# Reshaping a nanobody against a Clostridium heavy-metal-associated domain protein

The nanobody covers a helical surface of a heavy-metal-associated domain protein from Clostridium, where glutamates and lysines lie among hydrophobic side chains. All structures and binding effects here are computed predictions, with no experimental measurement behind them.

Target sequence: MGIKEKMINQIIKIKVKEIRKGQIIFEMKCLKMVSKEFEIYEEFLHKALKKLKGITKVYVDMKERKIAVSFNEDEQDANKVIDWAEEVRCIGVKNSELIASKGKTDLEYVVKTIEKQLDDASKKYS

Starting nanobody: QLQLQESGPGLVKPSETLSLTCTVSGGSVDSLFYGWGWIRQPPGKGLEWIGHIYSSERTYYNPSLENRVTISVDTSKNQFSLKLSSVTAADTAVYYCARVAGLDIDPGLGPVDYRGQGTLVTVSS

Structure prediction before any mutation:
């Protein structure tokens, strides 16, 4: 639903806090998100961000609202990592209802659906 | 077809560390959202959840065991492992590895869709 996606997009934001050599630190704003949702999004963000070629380490701490992405500068550049992080956020938002409604009862369907979207999206950065 | 196979010593001396490995075939321990867990069944008793881990390395442990248990994942070997320190006779049980197929972060084990055949570990001097 387009209206529901717009409301969720307003609640969840990721912005660049610091750019280091081979590492980007993001700050996350998660308005009206409860701690249970934090853990689910931590699992999603950790796995999804690592799907991009050149990503070597991902650290996610939703309590501190911090995401750190390390990458090999020979294989990936900072601007693409930043754009990928935004795409990952968007995929998470688009699938939030699917995760909530089927994540407990049909995880296989949820995983296949989301991993296909991530794989397709990551091809833009190969 | 996803398969889970436990391996490790069947006999452990008291005060030592119980160490088990689960080898996963037909699937990946690095899969999105799936948890990888350990459960045990002492002789004549019900199943007891030990803990589980996700590919992010976030772990959930049974509070009664958490100070003695470590679960880890090795994506390069497609394995996950259990270490239980300072064992006693009370830790004698059949140990199973399992895939947790549900996003339930409440205490306890969520739905398990695959489980190994189990391996008996006896703690005896």
């Amino acid at each position: 639903m387009g209206i529901k996606e717009k409301m969720i997009n307003q609640i969840i934001k990721i912005k660049v806090k610091e750019i280091r050599k081979g590492q980007i630190i993001f700050e996350m704003k998660c308005l009206k998100m409860v701690s249970k949702e934090f853990e689910i999004y931590e699992e999603f963000l950790h796995k999804a961000l690592k799907k991009l070629k050149g990503i070597t380490k991902v650290y996610v701490d939703m309590k501190e609202r911090k995401i750190a992405v390390s990458f090999n500068e020979d294989e990936q550049d900072a601007n693409k990592v930043i754009d990928w992080a935004e795409e990952v956020r968007c995929i998470g938002v688009k699938n939030s209802e699917l995760i909530a409604s089927k994540g407990k009862t049909d995880l296989e369907y949820v995983v296949k659906t989301i991993e296909k979207q991530l794989d397709d999206a990551s091809k833009k950065y190969s | 077809q996803l398969q889970l196979q436990e391996s490790g010593p069947g006999l452990v001396k008291p005060s030592e560390t119980l160490s088990l490995t689960c080898t996963v075939s037909g699937g990946s321990v690095d899969s999105l959202f799936y948890g990888w867990g350990w459960i045990r069944q002492p002789p004549g008793k019900g199943l007891e959840w030990i803990g589980h881990i996700y590919s992010s390395e976030r772990t959930y442990y049974n509070p009664s065991l958490e100070n003695r248990v470590t679960i880890s994942v090795d994506t390069s070997k497609n394995q996950f492992s259990l270490k239980l320190s300072s064992v006693t006779a009370a830790d004698t049980a059949v140990y199973y590895c399992a895939r947790v197929a549900g996003l339930d972060i409440d205490p306890g084990l969520g739905p398990v869709d695959y489980r190994g055949q189990g391996t008996l570990v006896t703690v005896s001097s």

Numbering runs sequentially along each chain, without an antibody scheme. Each round makes replacements in the binding loops (CDR1, CDR2 and CDR3) of the parent sequence, the best binder so far.

## Round 1: Tyr54Gly, Leu103Gly, Ile105Phe and Asp113Glu

In CDR2, Tyr54 rests against target Glu43. In CDR3, Leu103 meets target Gly103 and Leu107, Ile105 meets target Glu39, and Asp113 has no steady partner. What happens when all four change?

Computed binding goes down sharply, and the nanobody cannot be placed reliably. The glycines may cost packing and loosen the loops, but no single replacement can be blamed.

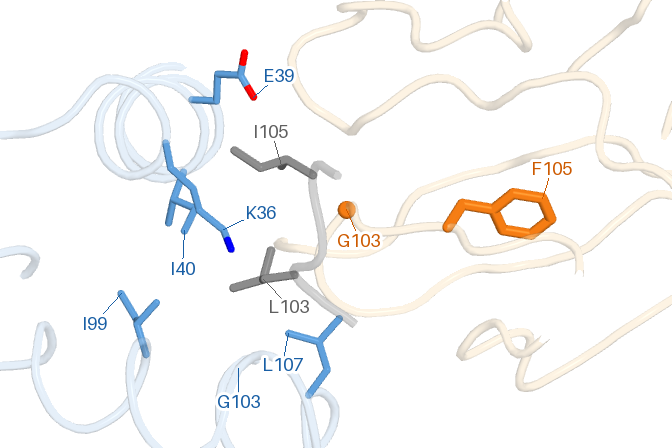
Leu103Gly and Ile105Phe overlaid on the parent's pose, with old side chains gray, new ones orange, and target residues including Glu39, Ile40 and Leu107 blue. Here and below, any dashes link polar atoms that lie close in one sampled model; the text goes by what most predictions agree on, which may be fewer bonds.

## Round 2: Ser55Arg

Ser55 in CDR2 only brushes target Glu43 and His46. How does arginine fare there?

The modelled interface deteriorates greatly, leaving no dependable arrangement. A long, charged side chain may be hard to accommodate where serine sat.

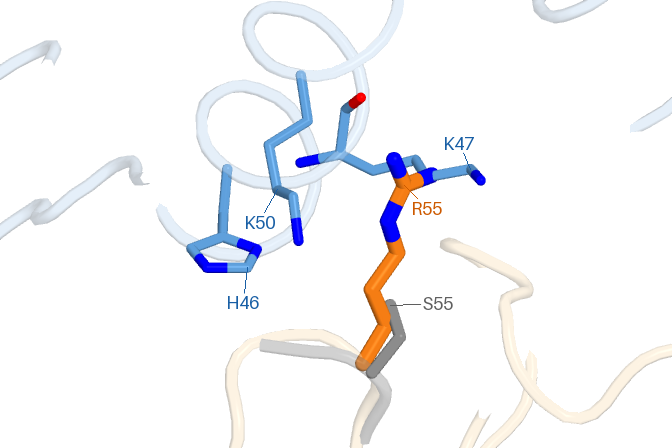
Ser55Arg overlaid on the parent's pose, with target His46, Lys47 and Lys50.

## Round 3: Leu103Gln

The binder's Leu103 lies against target Gly103 and Leu107, with a backbone hydrogen bond to the glycine. What does glutamine do here?

Computed binding goes down steeply, with no clear placement. Glutamine has the same backbone groups, so the likely problem is its polar tip on a nonpolar patch.

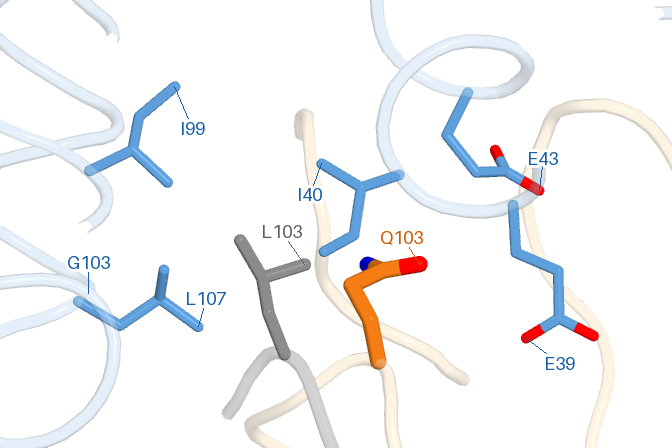
Leu103Gln with target Ile40, Ile99, Gly103 and Leu107.

## Round 4: Val100His and Asp106Asn

In CDR3, Val100 makes no lasting contact and Asp106 grazes target Lys36. What follows from replacing both?

The modelled interface improves, and both replacements enter the parent sequence. Neither new residue holds the target. Elsewhere, binder Arg58 gains a salt bridge to target Glu43, while binder Phe33 leaves target Ile99 and Val110. The benefit may be indirect, as these contacts do not clearly explain it.

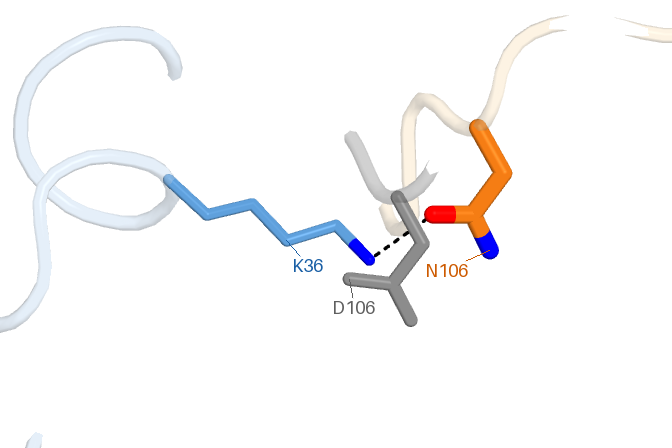
Asp106Asn with target Lys36.

## Round 5: Leu103Phe

The binder's Leu103 now nestles among target Ile40, Ile99, Gly103 and Leu107. How does a larger hydrophobic residue compare?

Computed binding goes down. Phenylalanine keeps only the Ile40 contact, although binder Phe33 regains target Ile99 and Val110. Together with the glutamine result, this suggests that leucine's shape matters as well as its hydrophobicity.

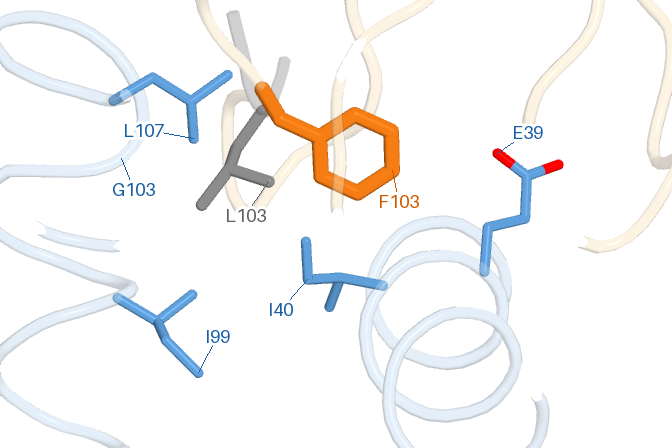
Leu103Phe with target Ile40, Ile99, Gly103 and Leu107.

## Round 6: Tyr34Ala

Tyr34 in CDR1 leans on target Leu107 and Val111. What happens without its ring?

The modelled interface deteriorates badly, and the nanobody's position becomes uncertain. Alanine is probably too short to cover this hydrophobic pair, with nothing in this parent sequence to compensate.

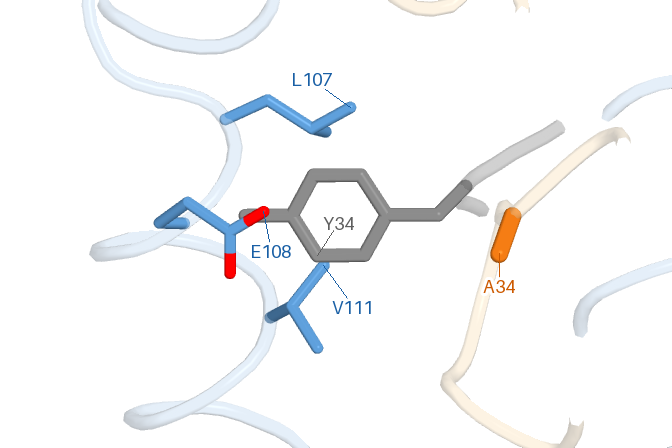
Tyr34Ala with target Leu107, Glu108 and Val111.

## Round 7: Leu32Gln and Asp104Gln

Leu32 in CDR1 contacts target Phe44, Lys47, Ile114 and Glu115, while Asp104 in CDR3 forms a salt bridge with target Lys104. What if both become glutamine?

Computed binding goes far down, and no trustworthy placement emerges. Putting an amide among hydrophobic groups, removing the charge pair, or both could be responsible.

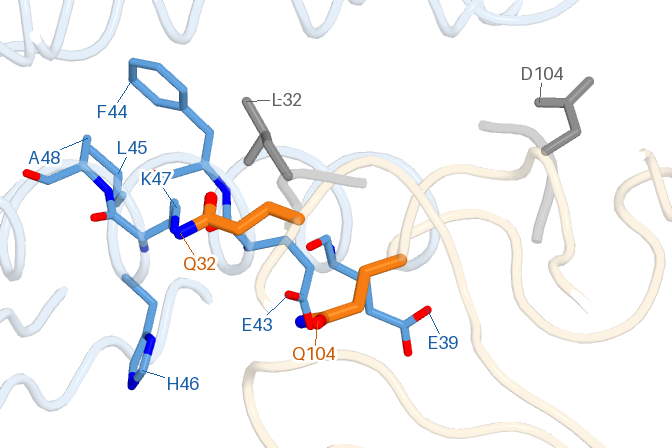
Leu32Gln and Asp104Gln overlaid on the parent's pose, with target Glu39, Glu43, Phe44 and Lys47.

## Round 8: Asp30Ser

Asp30 in CDR1 holds target Lys47 through a salt bridge and a backbone hydrogen bond. What does an uncharged serine do?

Computed binding stays about level, and the parent sequence keeps its aspartate. Serine preserves the backbone bond, and binder Ile105 picks up target Ile40. The salt bridge seems dispensable in this setting.

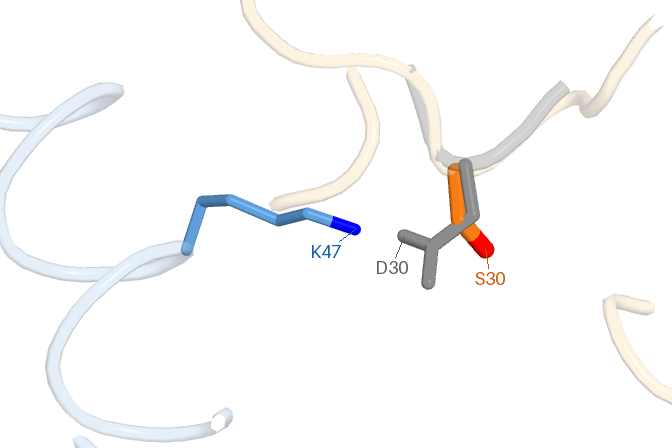
Asp30Ser with target Lys47.

## Round 9: Ile105Phe

In the parent sequence, Ile105 of CDR3 has no stable hold on the target. How does phenylalanine fare on its own?

Computed binding goes up sharply, and the replacement is carried forward. The ring lies across target Glu39, Ile40 and Glu43, and binder Phe33 recovers target Ile99. A broad aromatic face probably suits the isoleucine and the glutamates' carbon stems. Round 1 included this same replacement, so a losing combination can contain a useful change.

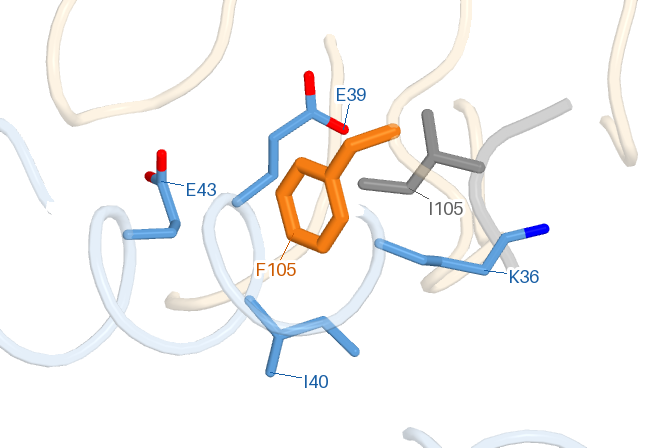
Ile105Phe with target Lys36, Glu39, Ile40 and Glu43.

## Round 10: Tyr34Ala, Ala101Arg, Asp104Ile and Pro111Gly

The binder's Tyr34 covers target Leu107 and Val111 and hydrogen-bonds to the backbone of target Glu108. In CDR3, Ala101 skims target Leu107, Asp104 now only skims target Glu39, and Pro111 has no regular partner. What do the four replacements do together?

The modelled interface improves, and all four join the parent sequence. Arg101 stretches over target Leu107 and Val111 and forms a salt bridge with target Glu108, while the other new residues make no steady contact. Binder Arg99 and Arg58 gain salt bridges to target Glu108 and Glu39, respectively, though binder Phe33 loses some packing.

Arginine plausibly takes over the tyrosine's job, which would explain why Tyr34Ala is tolerated now, but its contribution is not isolated.

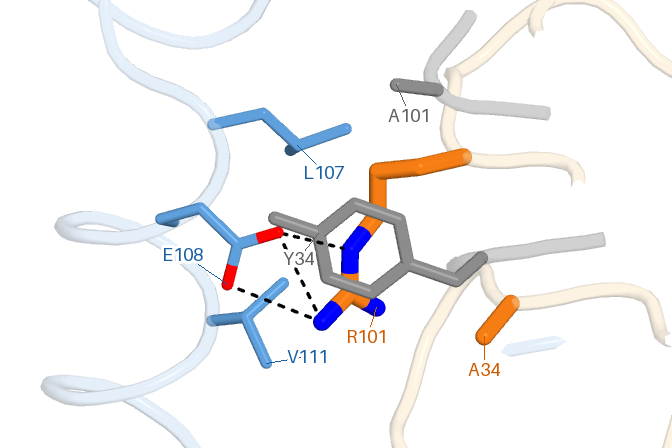
Ala101Arg and Tyr34Ala with target Leu107, Glu108 and Val111.

## Round 11: Asp30Asn, Ser31Leu, His100Val and Arg101Leu

In CDR1, Asp30 pairs with target Lys47, and Ser31 brushes target Lys47, Val111 and Glu115. In CDR3, His100 lacks a steady contact, and Arg101 spans target Leu107, Glu108 and Val111. Where does this more hydrophobic combination lead?

Computed binding goes down steeply, with no settled arrangement. Losing the arginine's charge is a plausible cause, though the other replacements may contribute.

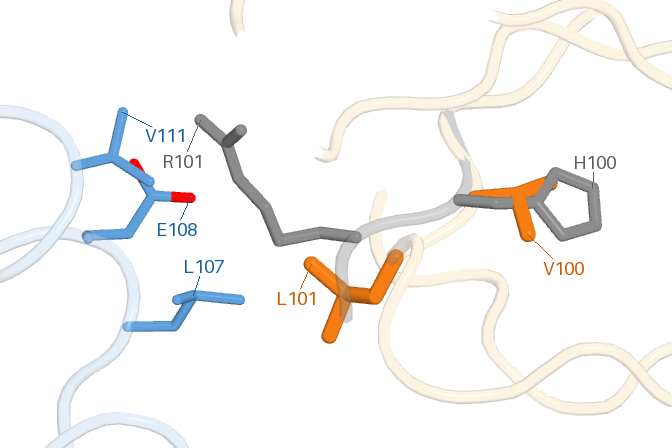
Arg101Leu and His100Val overlaid on the parent's pose, with target Leu107, Glu108 and Val111.

## Round 12: Tyr54Lys, Arg58Glu, Arg99Gln and Arg101Tyr

The binder's Tyr54 grazes target Glu43, its Arg58 pairs with target Glu39, Glu42 and Glu43, and its Arg99 and Arg101 pair with target Glu108. What comes of rearranging these charges?

The modelled interface deteriorates greatly. Lys54 pairs with target Glu39, and Tyr101 covers target Leu107, Glu108 and Val111, but binder Glu58, Gln99 and Phe105 lose their hold. One new lysine probably cannot make up for three arginines, especially with an added glutamate facing an acidic surface.

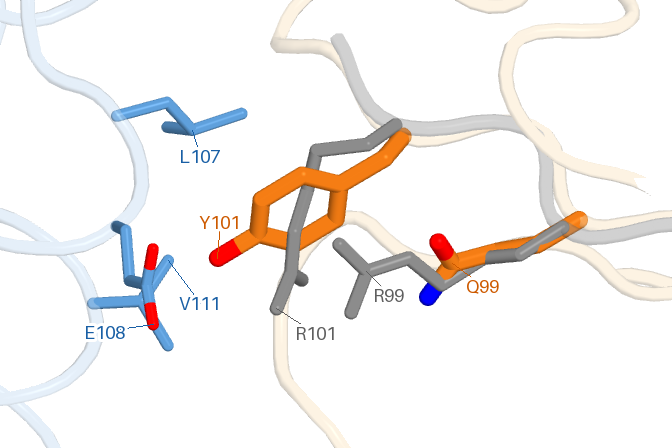
Arg101Tyr and Arg99Gln with target Leu107, Glu108 and Val111.

## Round 13: Ser56Leu and Arg101Met

Ser56 in CDR2 hydrogen-bonds to target Glu43 and rests against target His46, while binder Arg101 combines packing with its salt bridge. How do two nonpolar substitutes perform?

Computed binding goes far down. Met101 still covers target Leu107 and Val111 but cannot pair with Glu108, and Leu56 only skims target His46. Binder Asp30 and Arg58 also lose salt bridges. Lost polar contacts probably matter, though the two replacements cannot be separated.

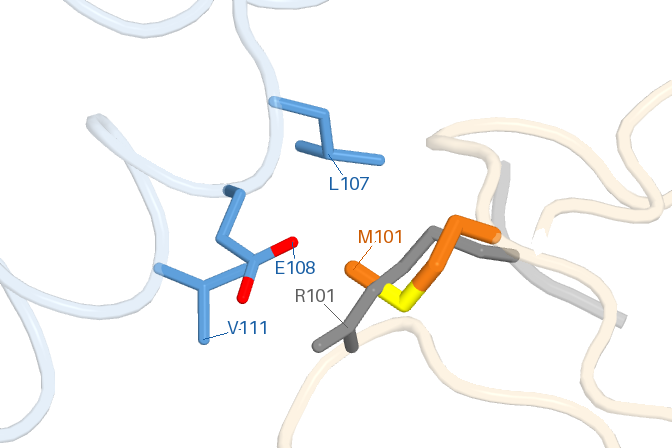
Arg101Met with target Leu107, Glu108 and Val111.

## Round 14: Arg101Ile and Phe105Lys

The binder's Arg101 engages target Leu107, Glu108 and Val111, and its Phe105 covers target Glu39, Ile40 and Glu43. What if the positive charge moves from the first position to the second?

The modelled interface deteriorates severely, with no credible placement. Isoleucine cannot form the salt bridge, and lysine lacks the ring's flat face. Either loss could outweigh any new attraction to the glutamates.

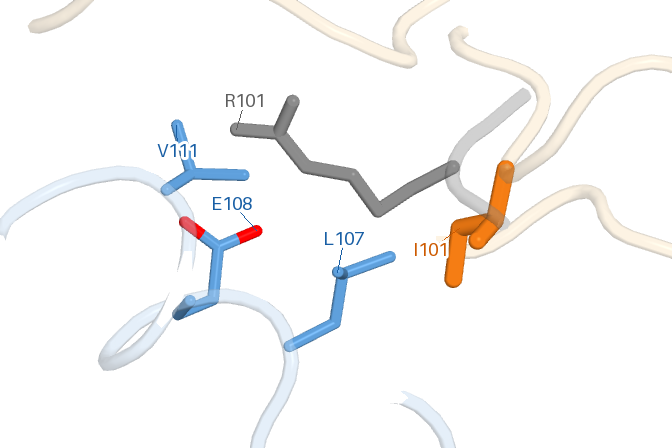
Arg101Ile overlaid on the parent's pose, with target Leu107, Glu108 and Val111.

## Round 15: Ser31Tyr, Ser55Tyr, Arg101Tyr and Asp113His

The binder's Ser31 lightly meets target Lys47, Val111 and Glu115, and its Ser55 brushes target His46. Its Arg101 pairs with target Glu108, while its Asp113 sits near that same negative charge. What do four aromatic side chains bring?

Computed binding goes down heavily, and the nanobody's position is unresolved. Added bulk or the lost salt bridge may overwhelm any relief of charge repulsion.

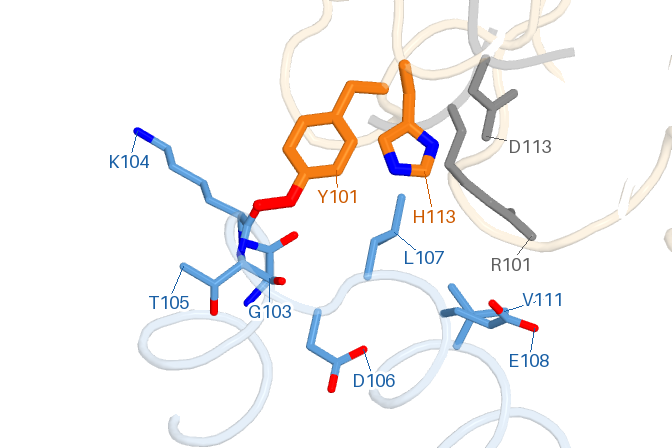
Arg101Tyr and Asp113His with target Lys104, Leu107, Glu108 and Val111.

## Round 16: Gly102Met

Gly102 in CDR3 makes only glancing contact with target Leu107. What happens when it acquires a side chain?

The modelled interface deteriorates sharply. Methionine reaches target Glu39, Ile40 and Glu43, but binder Arg58 loses target Glu43, and binder Arg101 loses its salt bridge to target Glu108. The new packing seems to disturb more valuable interactions, on a patch that binder Phe105 already covers.

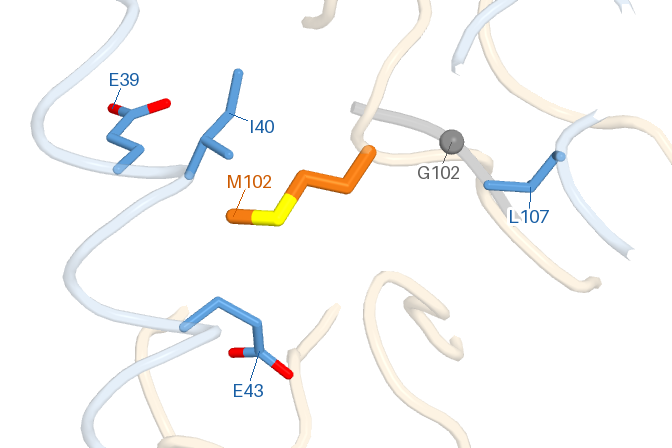
Gly102Met with target Glu39, Ile40, Glu43 and Leu107.

## Round 17: Tyr54Leu

Tyr54 in CDR2 has just a faint contact with target Glu43. How does leucine compare?

Computed binding goes down a long way. Leucine does settle against Glu43, and binder Ser55 and Ser56 add hydrogen bonds to it. However, binder Phe33 loses that glutamate, binder Arg58 loses packing with target Glu39, and binder Asp30 loses its salt bridge. Tyrosine may support the neighboring loops, though the contacts do not explain so large a drop.

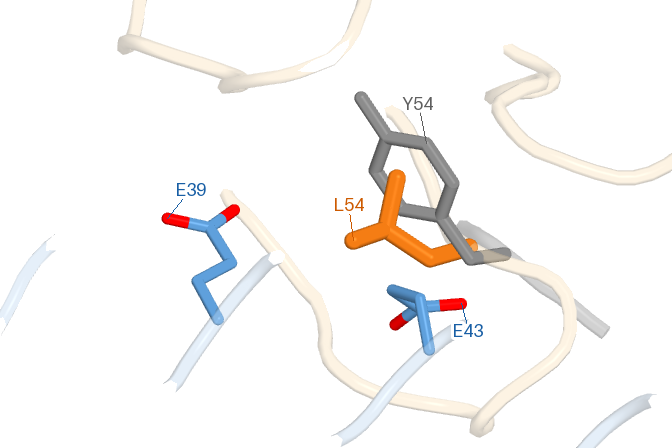
Tyr54Leu with target Glu39 and Glu43.

## Which design comes out ahead?

The round 10 design is the best overall, with computed binding far above the start and a confidently modelled interface. It carries Tyr34Ala, Val100His, Ala101Arg, Asp104Ile, Ile105Phe, Asp106Asn and Pro111Gly.

Final nanobody: QLQLQESGPGLVKPSETLSLTCTVSGGSVDSLFAGWGWIRQPPGKGLEWIGHIYSSERTYYNPSLENRVTISVDTSKNQFSLKLSSVTAADTAVYYCARHRGLIFNPGLGGVDYRGQGTLVTVSS

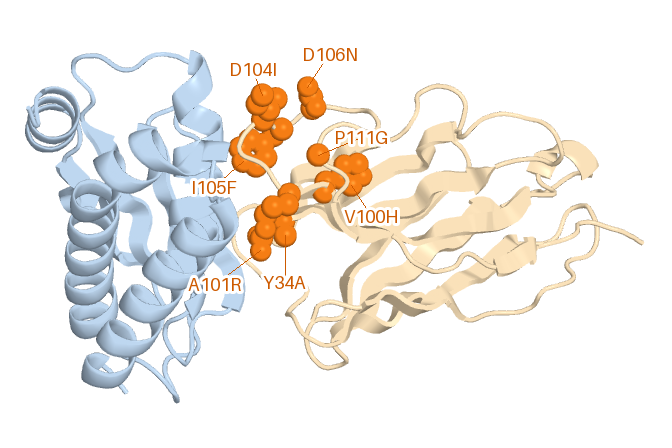
The final complex, with the target pale blue, the binder pale orange, and side chains that differ from the start as orange spheres.

## What does this target want from a binder?

The predictions favor well-fitted hydrophobic side chains. Binder Phe105 covers target Glu39, Ile40 and Glu43, and binder Leu103 fits among target Ile40, Gly103 and Leu107, both supported by single replacements. Binder Leu32, against target Phe44 and Ile114, and binder Phe33, against target Ile40 and Leu107, extend this packing.

They also favor positive charges and hydrogen-bond donors facing the glutamates: binder Arg58 at target Glu39, Glu42 and Glu43, binder Ser56 at target Glu43, and binder Arg99 and Arg101 at target Glu108. This evidence comes from combined replacements. Target Leu107 and Val111 appear to need cover, from either Tyr34 or Arg101 of the binder.

The predictions argue against stripping those arginines, making binder position 103 polar or aromatic, putting long side chains at positions 55 or 102, or trading Tyr54 for leucine. Even a residue that hardly contacts the target can be costly to replace.